# Mutating a nanobody against a Ferrimonas polyhydroxyalkanoic acid system protein

The binder covers a surface made mostly of β-strands, where exposed leucines lie among polar and charged side chains, with acidic loops at one edge. This surface belongs to a polyhydroxyalkanoic acid system protein from Ferrimonas, and the sequence used may be a single domain of it.

Target sequence: MTSIHIQRNHQMGHQGIRDLSERVASELAHRYQIRWRWQGNELRFKRAGASGLLLPETELITVQMKLGLVLMPMAKVIEIEIESQLDALLARQQV

Starting nanobody: EVQLVESGGGVVQPGGSLRLSCVASRIIDPDNVMAWYRQTPGNQRDWLATINHRDKGYYADSVKGRFTVSRDNAKNTVYLQMNSLRPEDTALYYCRDVWDGYWGQGTLVTVSS

The two are predicted to dock like this:
């Protein structure tokens, strides 16, 4: 089992980072056919062979995923993709 | 079912220090992200600090430089070292296991001026 861990500081405000979280989740849903929903203040996502969360805090966003056998070989690719998307969205929204 | 129990709260003077502990009732995955929050009556819970799987700490601006989060996985415990306490730090403090979604019941910190 392989885990992905990403943290980023931000200054987008609570609603801004929640909106960003939905954009990230929607891209993951489209590309990897992942289902997602809000569970309180955390966005949970799941498919066969993967589960994860996005936790938007006032000044931090945390992404954590756990990958099973089928998706383990793609862990680095998925991590890089999520990091790139987060960094692009965070840079754009902070301007 | 896992329970998180915060302890170490109490009454201190401004400028004082406290160390909070958060002990889990059973072993938590040491790769799990753990976080600290605080809450005052009538307000939303405020995020304070997060410690990641490599023991790197992240902090809200209001506590950066004063608070330090740390973890001892052998003791299944997360700590929050709070220095230079101010009356505004008076609150109920909670820890959280982010992956599993568990919360503690809180420990009260009162900074009395």
């Amino acid at each position: 089992m392989t885990s992905i861990h990403i943290q980023r500081n931000h200054q987008m405000g609570h609603q801004g980072i929640r909106d960003l979280s939905e954009r990230v989740a929607s891209e993951l849903a489209h590309r990897y056919q992942i289902r997602w929903r809000w569970q309180g203040n955390e966005l949970r996502f799941k498919r066969a062979g993967a589960s994860g969360l996005l936790l938007p805090e006032t000044e931090l966003i945390t992404v954590q995923m756990k990958l099973g056998l089928v998706l383990m070989p793609m862990a680095k690719v998925i991590e890089i993709e999520i990091e790139s998307q987060l960094d692009a969205l965070l840079a754009r929204q902070q301007v | 079912e896992v329970q998180l129990v915060e302890s170490g709260g109490g009454v201190v003077q401004p400028g004082g220090s406290l160390r909070l502990s958060c002990v889990a009732s059973r072993i938590i995955d040491p790769d799990n992200v753990m976080a600290w929050y605080r809450q005052t009556p009538g307000n939303q819970r405020d995020w304070l600090a997060t410690i990641n799987h490599r023991d790197k700490g992240y902090y809200a601006d209001s506590v950066k430089g004063r608070f330090t989060v740390s973890r001892d996985n052998a003791k299944n415990t997360v700590y929050l070292q709070m220095n230079s306490l101010r009356p505004e730090d008076t609150a109920l403090y909670y820890c959280r296991d982010v992956w599993d979604g568990y919360w503690g019941q809180g420990t009260l910190v009162t900074v009395s001026s």

All structures and binding outcomes here are computed, and none has been measured. Residues are numbered sequentially along each chain, without an antibody numbering scheme. Every mutation is in the binder and is made on the best design so far.

## 1. Y58N

Y58N is predicted to underperform the starting design by a wide margin. The binder's Tyr58, in CDR2, rests against the target's Gln7 and Leu60, while the asparagine mutant has no dependable docked structure. A short amide probably cannot cover what the ring covers.

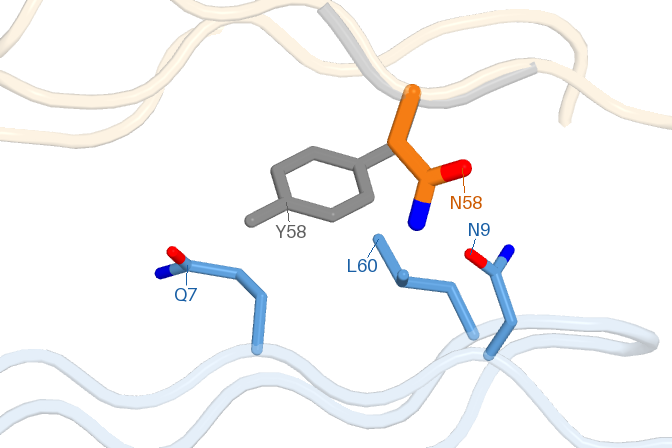
Y58N laid onto the earlier design's pose near target Gln7, Asn9 and Leu60, with the old side chain gray, the new one orange and target residues blue. These views use one predicted model apiece and draw its polar contacts as dashes; the text follows the consensus of the predictions, so the two can differ.

## 2. D31S+H53L

Judged against the starting design, the modelled hold of D31S+H53L is neither firmer nor looser. In CDR1, Asp31 only grazes the target's His5 and Gln64, whereas serine makes backbone hydrogen bonds to both and also bonds to target Ser3. In CDR2, leucine keeps His53's packing on target His5 and adds a backbone hydrogen bond. The extra bonds bring no clear benefit, and the pair is not kept.

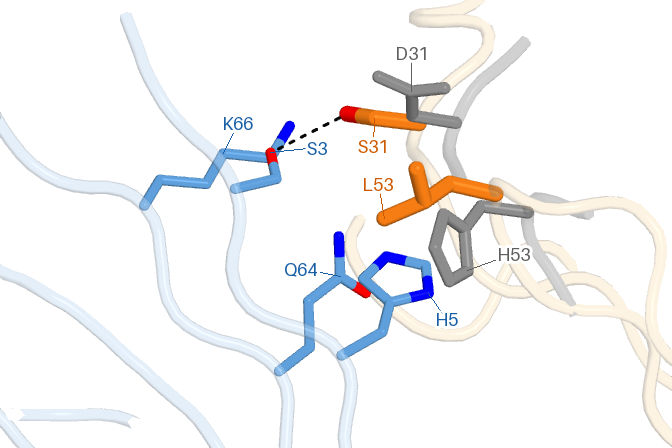
D31S+H53L beside target Ser3, His5, Gln64 and Lys66.

## 3. N52Q+Y58F

With N52Q+Y58F, predicted binding deteriorates sharply. The binder's Asn52, in CDR2, packs and hydrogen-bonds with target Gln7, which Tyr58 also touches. The mutant cannot be placed reliably, and either the longer amide or the missing hydroxyl could be responsible.

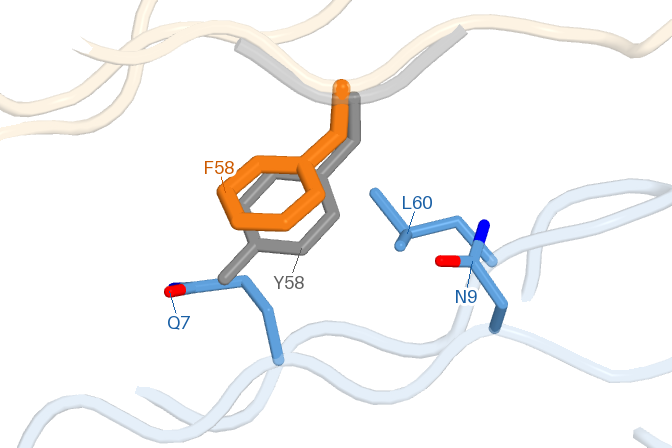
Y58F laid onto the earlier design's pose near target Gln7, Asn9 and Leu60.

## 4. N52H

As a result of N52H, predicted affinity is lost. The binding mode becomes uncertain, with Tyr58 untouched this time. Histidine can form hydrogen bonds, but its ring may not reproduce the fit of asparagine's small amide against target Gln7.

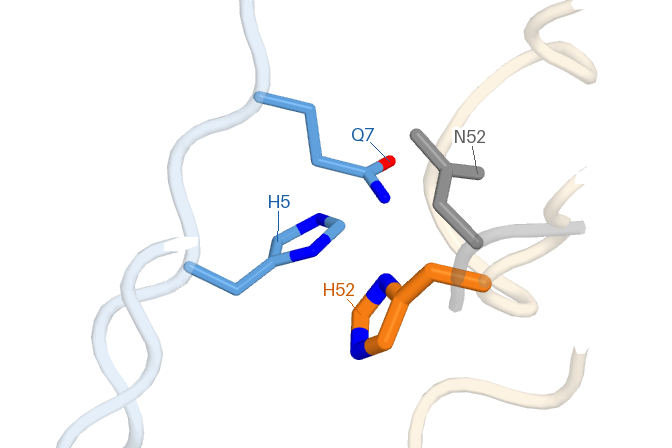
N52H beside target His5 and Gln7.

## 5. G101E

Bearing G101E, the binder is expected to bind less strongly. Gly101, in CDR3, only brushes target Arg44, and the mutant gives no clear pose. Glutamate might pair with that arginine, but the target's Glu42 is also nearby, and replacing glycine may constrain the loop.

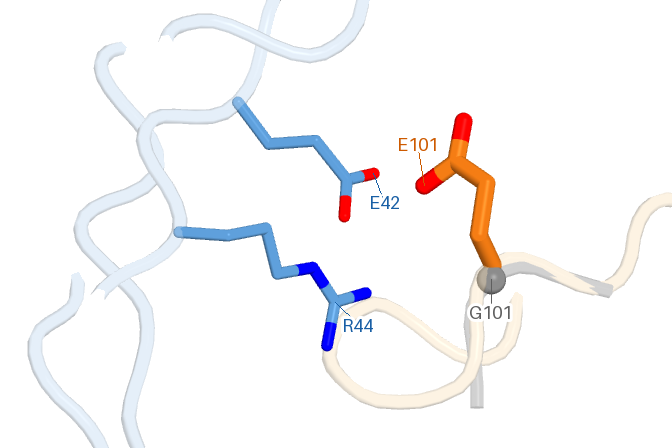
G101E laid onto the earlier design's pose near target Glu42 and Arg44.

## 6. M34H+V98L

If M34H+V98L were made, binding would probably be severely compromised. Met34, in CDR1, has no lasting contact with the target. Val98, in CDR3, lies against target Leu53 and Leu55 and makes a backbone hydrogen bond to target Arg44. No trustworthy complex emerges. Position 34 usually points into a nanobody's core, where histidine could be disruptive, but this mutant cannot separate the two changes.

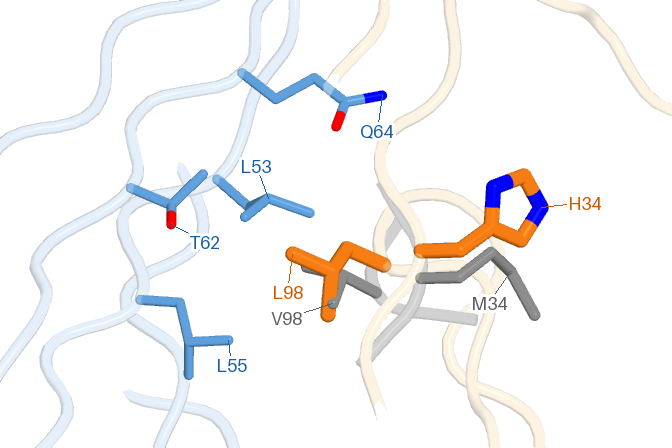
M34H+V98L with target Leu53, Leu55, Thr62 and Gln64.

## 7. N32I+G101A

N32I+G101A is predicted to perform like the starting design. In CDR1, isoleucine gives up Asn32's glancing contact with target Gln64 and Lys66, while Ala101 brushes target Glu42 instead of Arg44. The binder's Val33 shifts from target Thr62 to His5, and its Asp29 loses a salt bridge to target Lys66. The contacts do not explain why these changes leave the outcome level, and the pair is not kept.

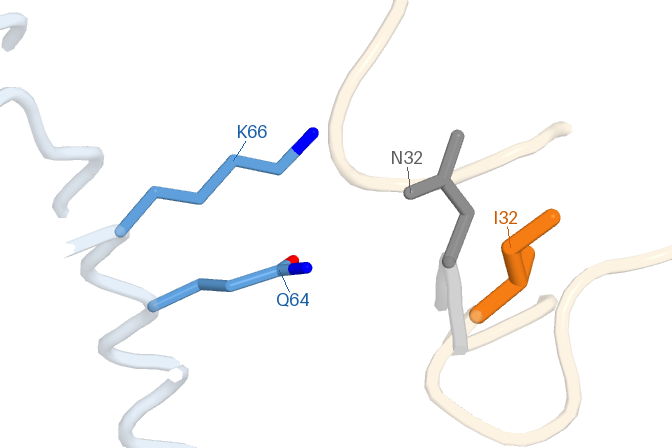
N32I beside target Gln64 and Lys66.

## 8. N32D+H53T

Compared with the starting design, N32D+H53T has a much looser computed hold. Aspartate adds a charge near target Lys66, and threonine replaces the ring that lies against target His5. The pairing with lysine looks plausible, but no settled structure supports it, and neither mutation can be blamed alone.

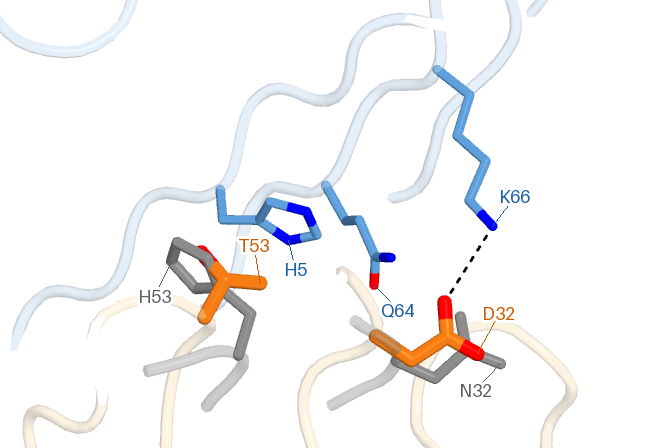
N32D+H53T with target His5, Gln64 and Lys66.

## 9. G101L

G101L brings a decline in predicted binding. Leucine replaces the glycine near target Arg44, and the docking becomes unreliable. Since glutamate also fares poorly here while alanine is tolerated alongside N32I, size may matter more than charge.

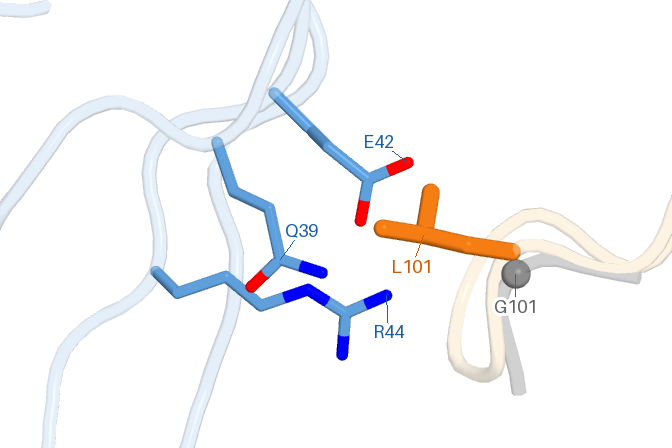
G101L laid onto the earlier design's pose near target Gln39, Glu42 and Arg44.

## 10. Y58H+Y59E

Y58H+Y59E costs a great deal of predicted affinity, leaving the pose unresolved. Histidine offers target Gln7 and Leu60 a smaller, more polar ring. The binder's Tyr59, in CDR2, lightly touches target Asn9 and Glu59, so glutamate there could add charge repulsion. Either change may contribute.

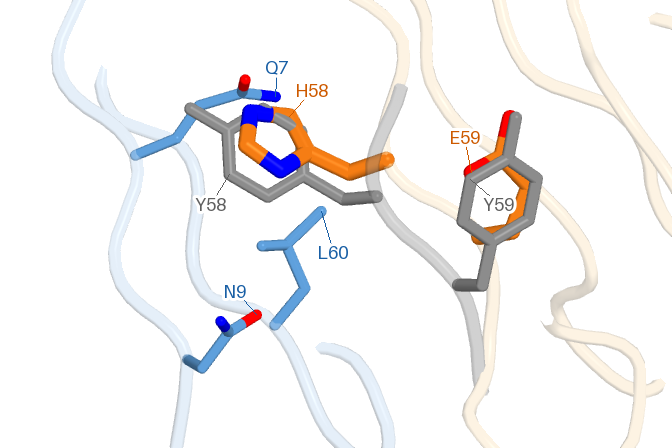
Y58H+Y59E with target Gln7, Asn9 and Leu60.

## 11. Y58R

Carrying Y58R, the binder is expected to bind far less strongly. No convincing pose replaces the one with tyrosine on target Gln7 and Leu60. Arginine is long and asparagine short, yet both fare badly, which suggests that the flat aromatic face matters.

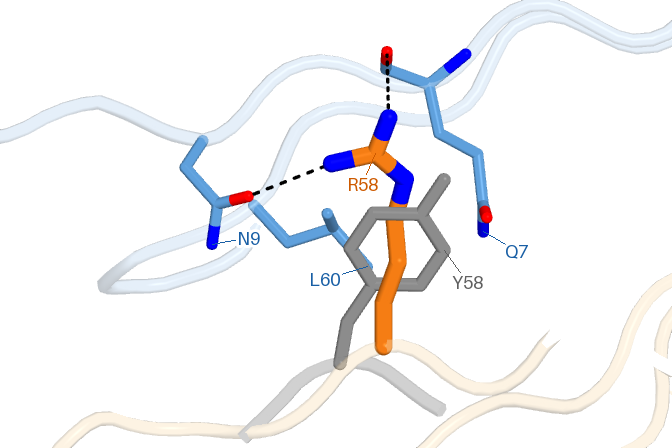
Y58R beside target Gln7, Asn9 and Leu60.

## 12. V33H+W99Y

Making V33H+W99Y would probably compromise binding. Val33, in CDR1, sits against target Thr62. Trp99, in CDR3, spreads across the target's Ser51, Gly52, Leu53, Gln64, Met65 and Lys66, and makes a backbone hydrogen bond to its Arg44. The mutant's placement is uncertain. Tyrosine may cover too little of this patch, or histidine may crowd position 33.

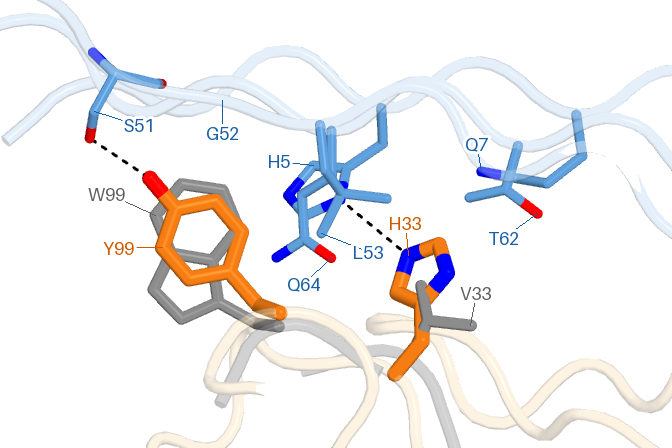
V33H+W99Y with target His5, Gln7, Ser51, Gly52, Leu53, Thr62 and Gln64.

## 13. H53G+V98L

H53G+V98L is predicted to outperform the starting design, and it becomes the best design so far. Gly53 trades side-chain packing on target His5 for a backbone hydrogen bond. Leu98 keeps the contacts with target Arg44 and Leu55 but leaves target Leu53.

CDR1 also engages more closely: Asp31 packs on target Ser3, and both Asp31 and Val33 gain backbone hydrogen bonds to target Gln64. Removing the histidine may let the loops settle, though neither mutation is tested alone. Leu98 is tolerated here, which casts suspicion on M34H in mutant 6.

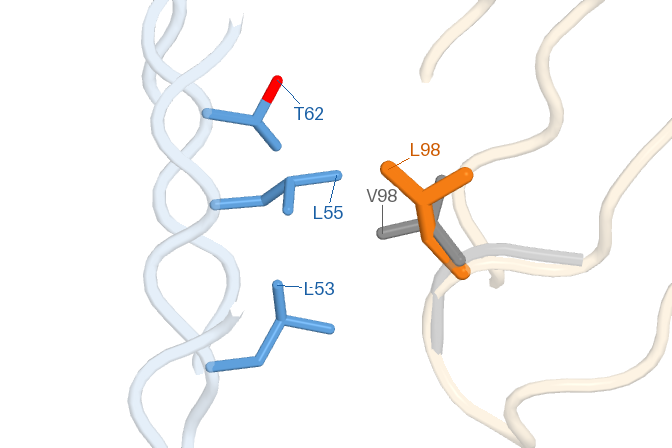
V98L beside target Leu53, Leu55 and Thr62.

## 14. T50R

Against the best design so far, the modelled grip of T50R is much looser. Thr50, in CDR2, rests on target Leu60, and the mutant finds no well-defined pose. A long, charged side chain probably fits poorly at this hydrophobic contact, even with the target's Glu57 in the neighborhood.

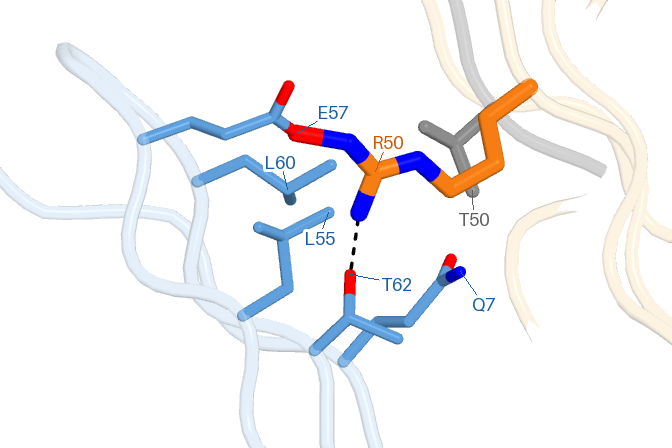
T50R with target Gln7, Leu55, Glu57, Leu60 and Thr62.

## 15. G53S

With G53S, predicted binding falls steeply. Gly53 makes a backbone hydrogen bond to target His5, while the serine mutant cannot be docked with confidence. Size alone is an unlikely cause, since histidine and leucine both fit in earlier designs. The current loop arrangement may need a backbone shape that favors glycine.

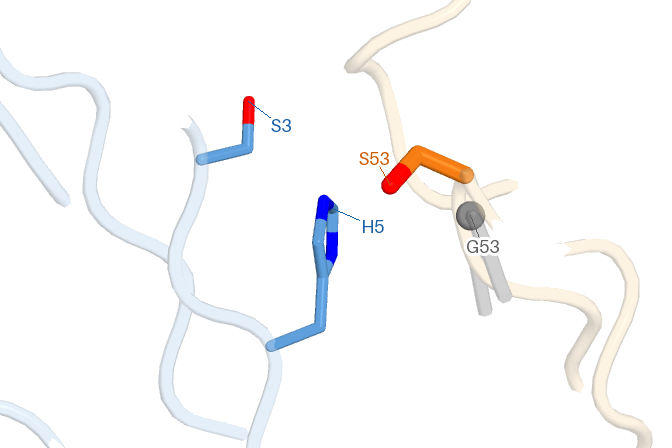
G53S beside target Ser3 and His5.

## 16. D31L

Through D31L, predicted affinity is gained, and this mutant becomes the best design so far. Leucine, like aspartate, packs on target Ser3 and makes backbone hydrogen bonds to target His5 and Gln64, so the contacts do not explain the gain. It may come from no longer partly burying a charge that lacks a partner.

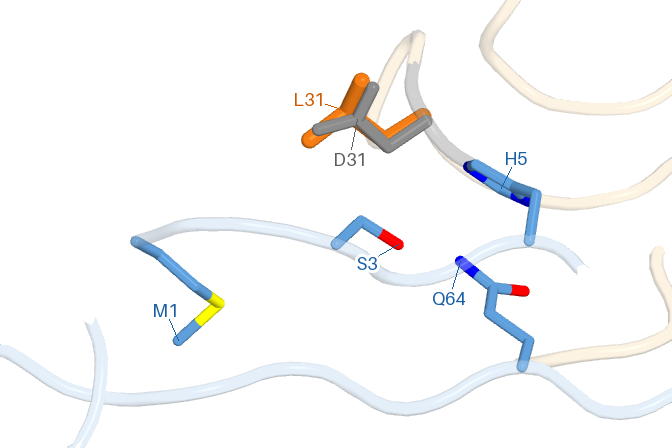
D31L with target Met1, Ser3, His5 and Gln64.

## 17. V33I

Bearing V33I, the binder is expected to bind much less strongly. Val33 now lies against target Thr62 and Gln64, with a backbone hydrogen bond to the latter. Isoleucine adds just one carbon, yet no reliable pose remains, which suggests little spare room.

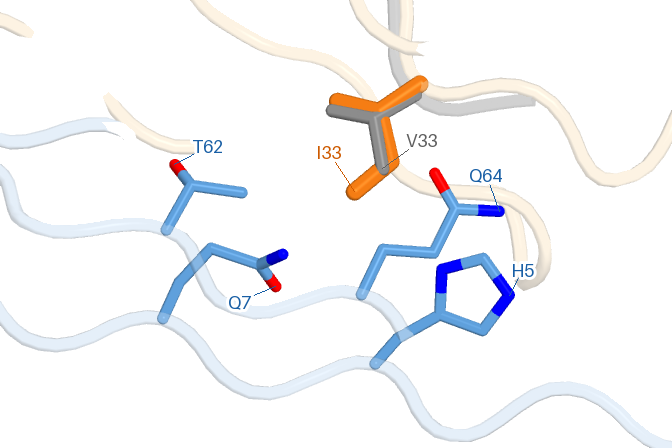
V33I with target His5, Gln7, Thr62 and Gln64.

## 18. V33T

If V33T were made, binding would probably be improved, so the mutation is kept. Threonine retains the backbone hydrogen bond to target Gln64 and adds a side-chain bond to it. Valine's packing on target Thr62 and Gln64 drops away, as does the bond from the binder's Gly53 to target His5. Threonine is about the size of valine, so it likely fits the tight space while better matching its polar surroundings.

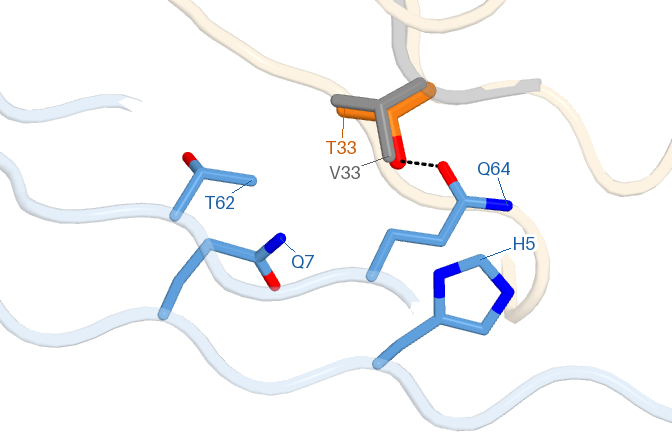
V33T with target His5, Gln7, Thr62 and Gln64.

## The best design overall

The best design carries D31L+V33T+H53G+V98L. It is predicted to bind far better than the starting nanobody, and its interface is modelled with confidence.

Final sequence: EVQLVESGGGVVQPGGSLRLSCVASRIIDPLNTMAWYRQTPGNQRDWLATINGRDKGYYADSVKGRFTVSRDNAKNTVYLQMNSLRPEDTALYYCRDLWDGYWGQGTLVTVSS

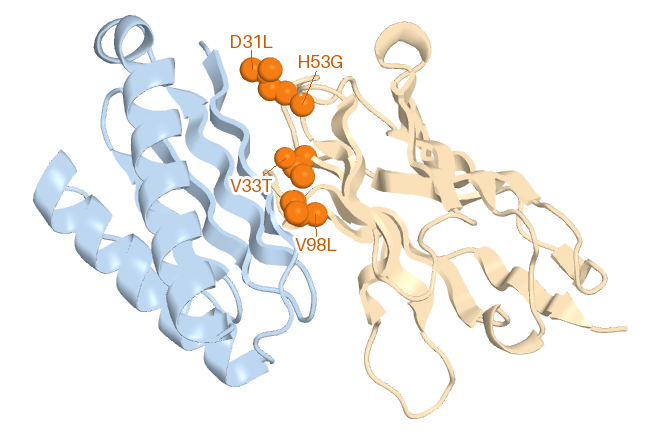
The final complex, with the target pale blue, the binder pale orange and the side chains that differ from the start as orange spheres.

## What this target wants from a binder

The predictions favor a CDR1 that lies close against the target's strands, making backbone hydrogen bonds to His5 and Gln64. Leucine is preferred to aspartate at binder position 31, and position 33 suits a small hydrogen-bonding side chain such as threonine. The binder's Asp29 and Asn32 engage target Lys66.

In CDR2, the favored arrangement has Thr50 and Tyr58 covering target Leu60, Asn52 bonding to target Gln7, and glycine at position 53. In CDR3, Trp99 covers the broad patch around target Gly52, and Leu98 meets target Leu55, though neither is changed in isolation.

Other modelled contacts remain untested by mutation. The binder's Arg54 and Arg96 form salt bridges with target Glu79 and Glu42, respectively. Its framework residues Tyr37 and Trp47 rest against the loop bearing target Glu57.

The predictions argue against extra bulk at binder positions 33, 50, 52 and 101, against replacing Tyr58, and against serine in place of Gly53. Overall, they favor close fit and well-placed hydrogen bonds over larger side chains or added charges.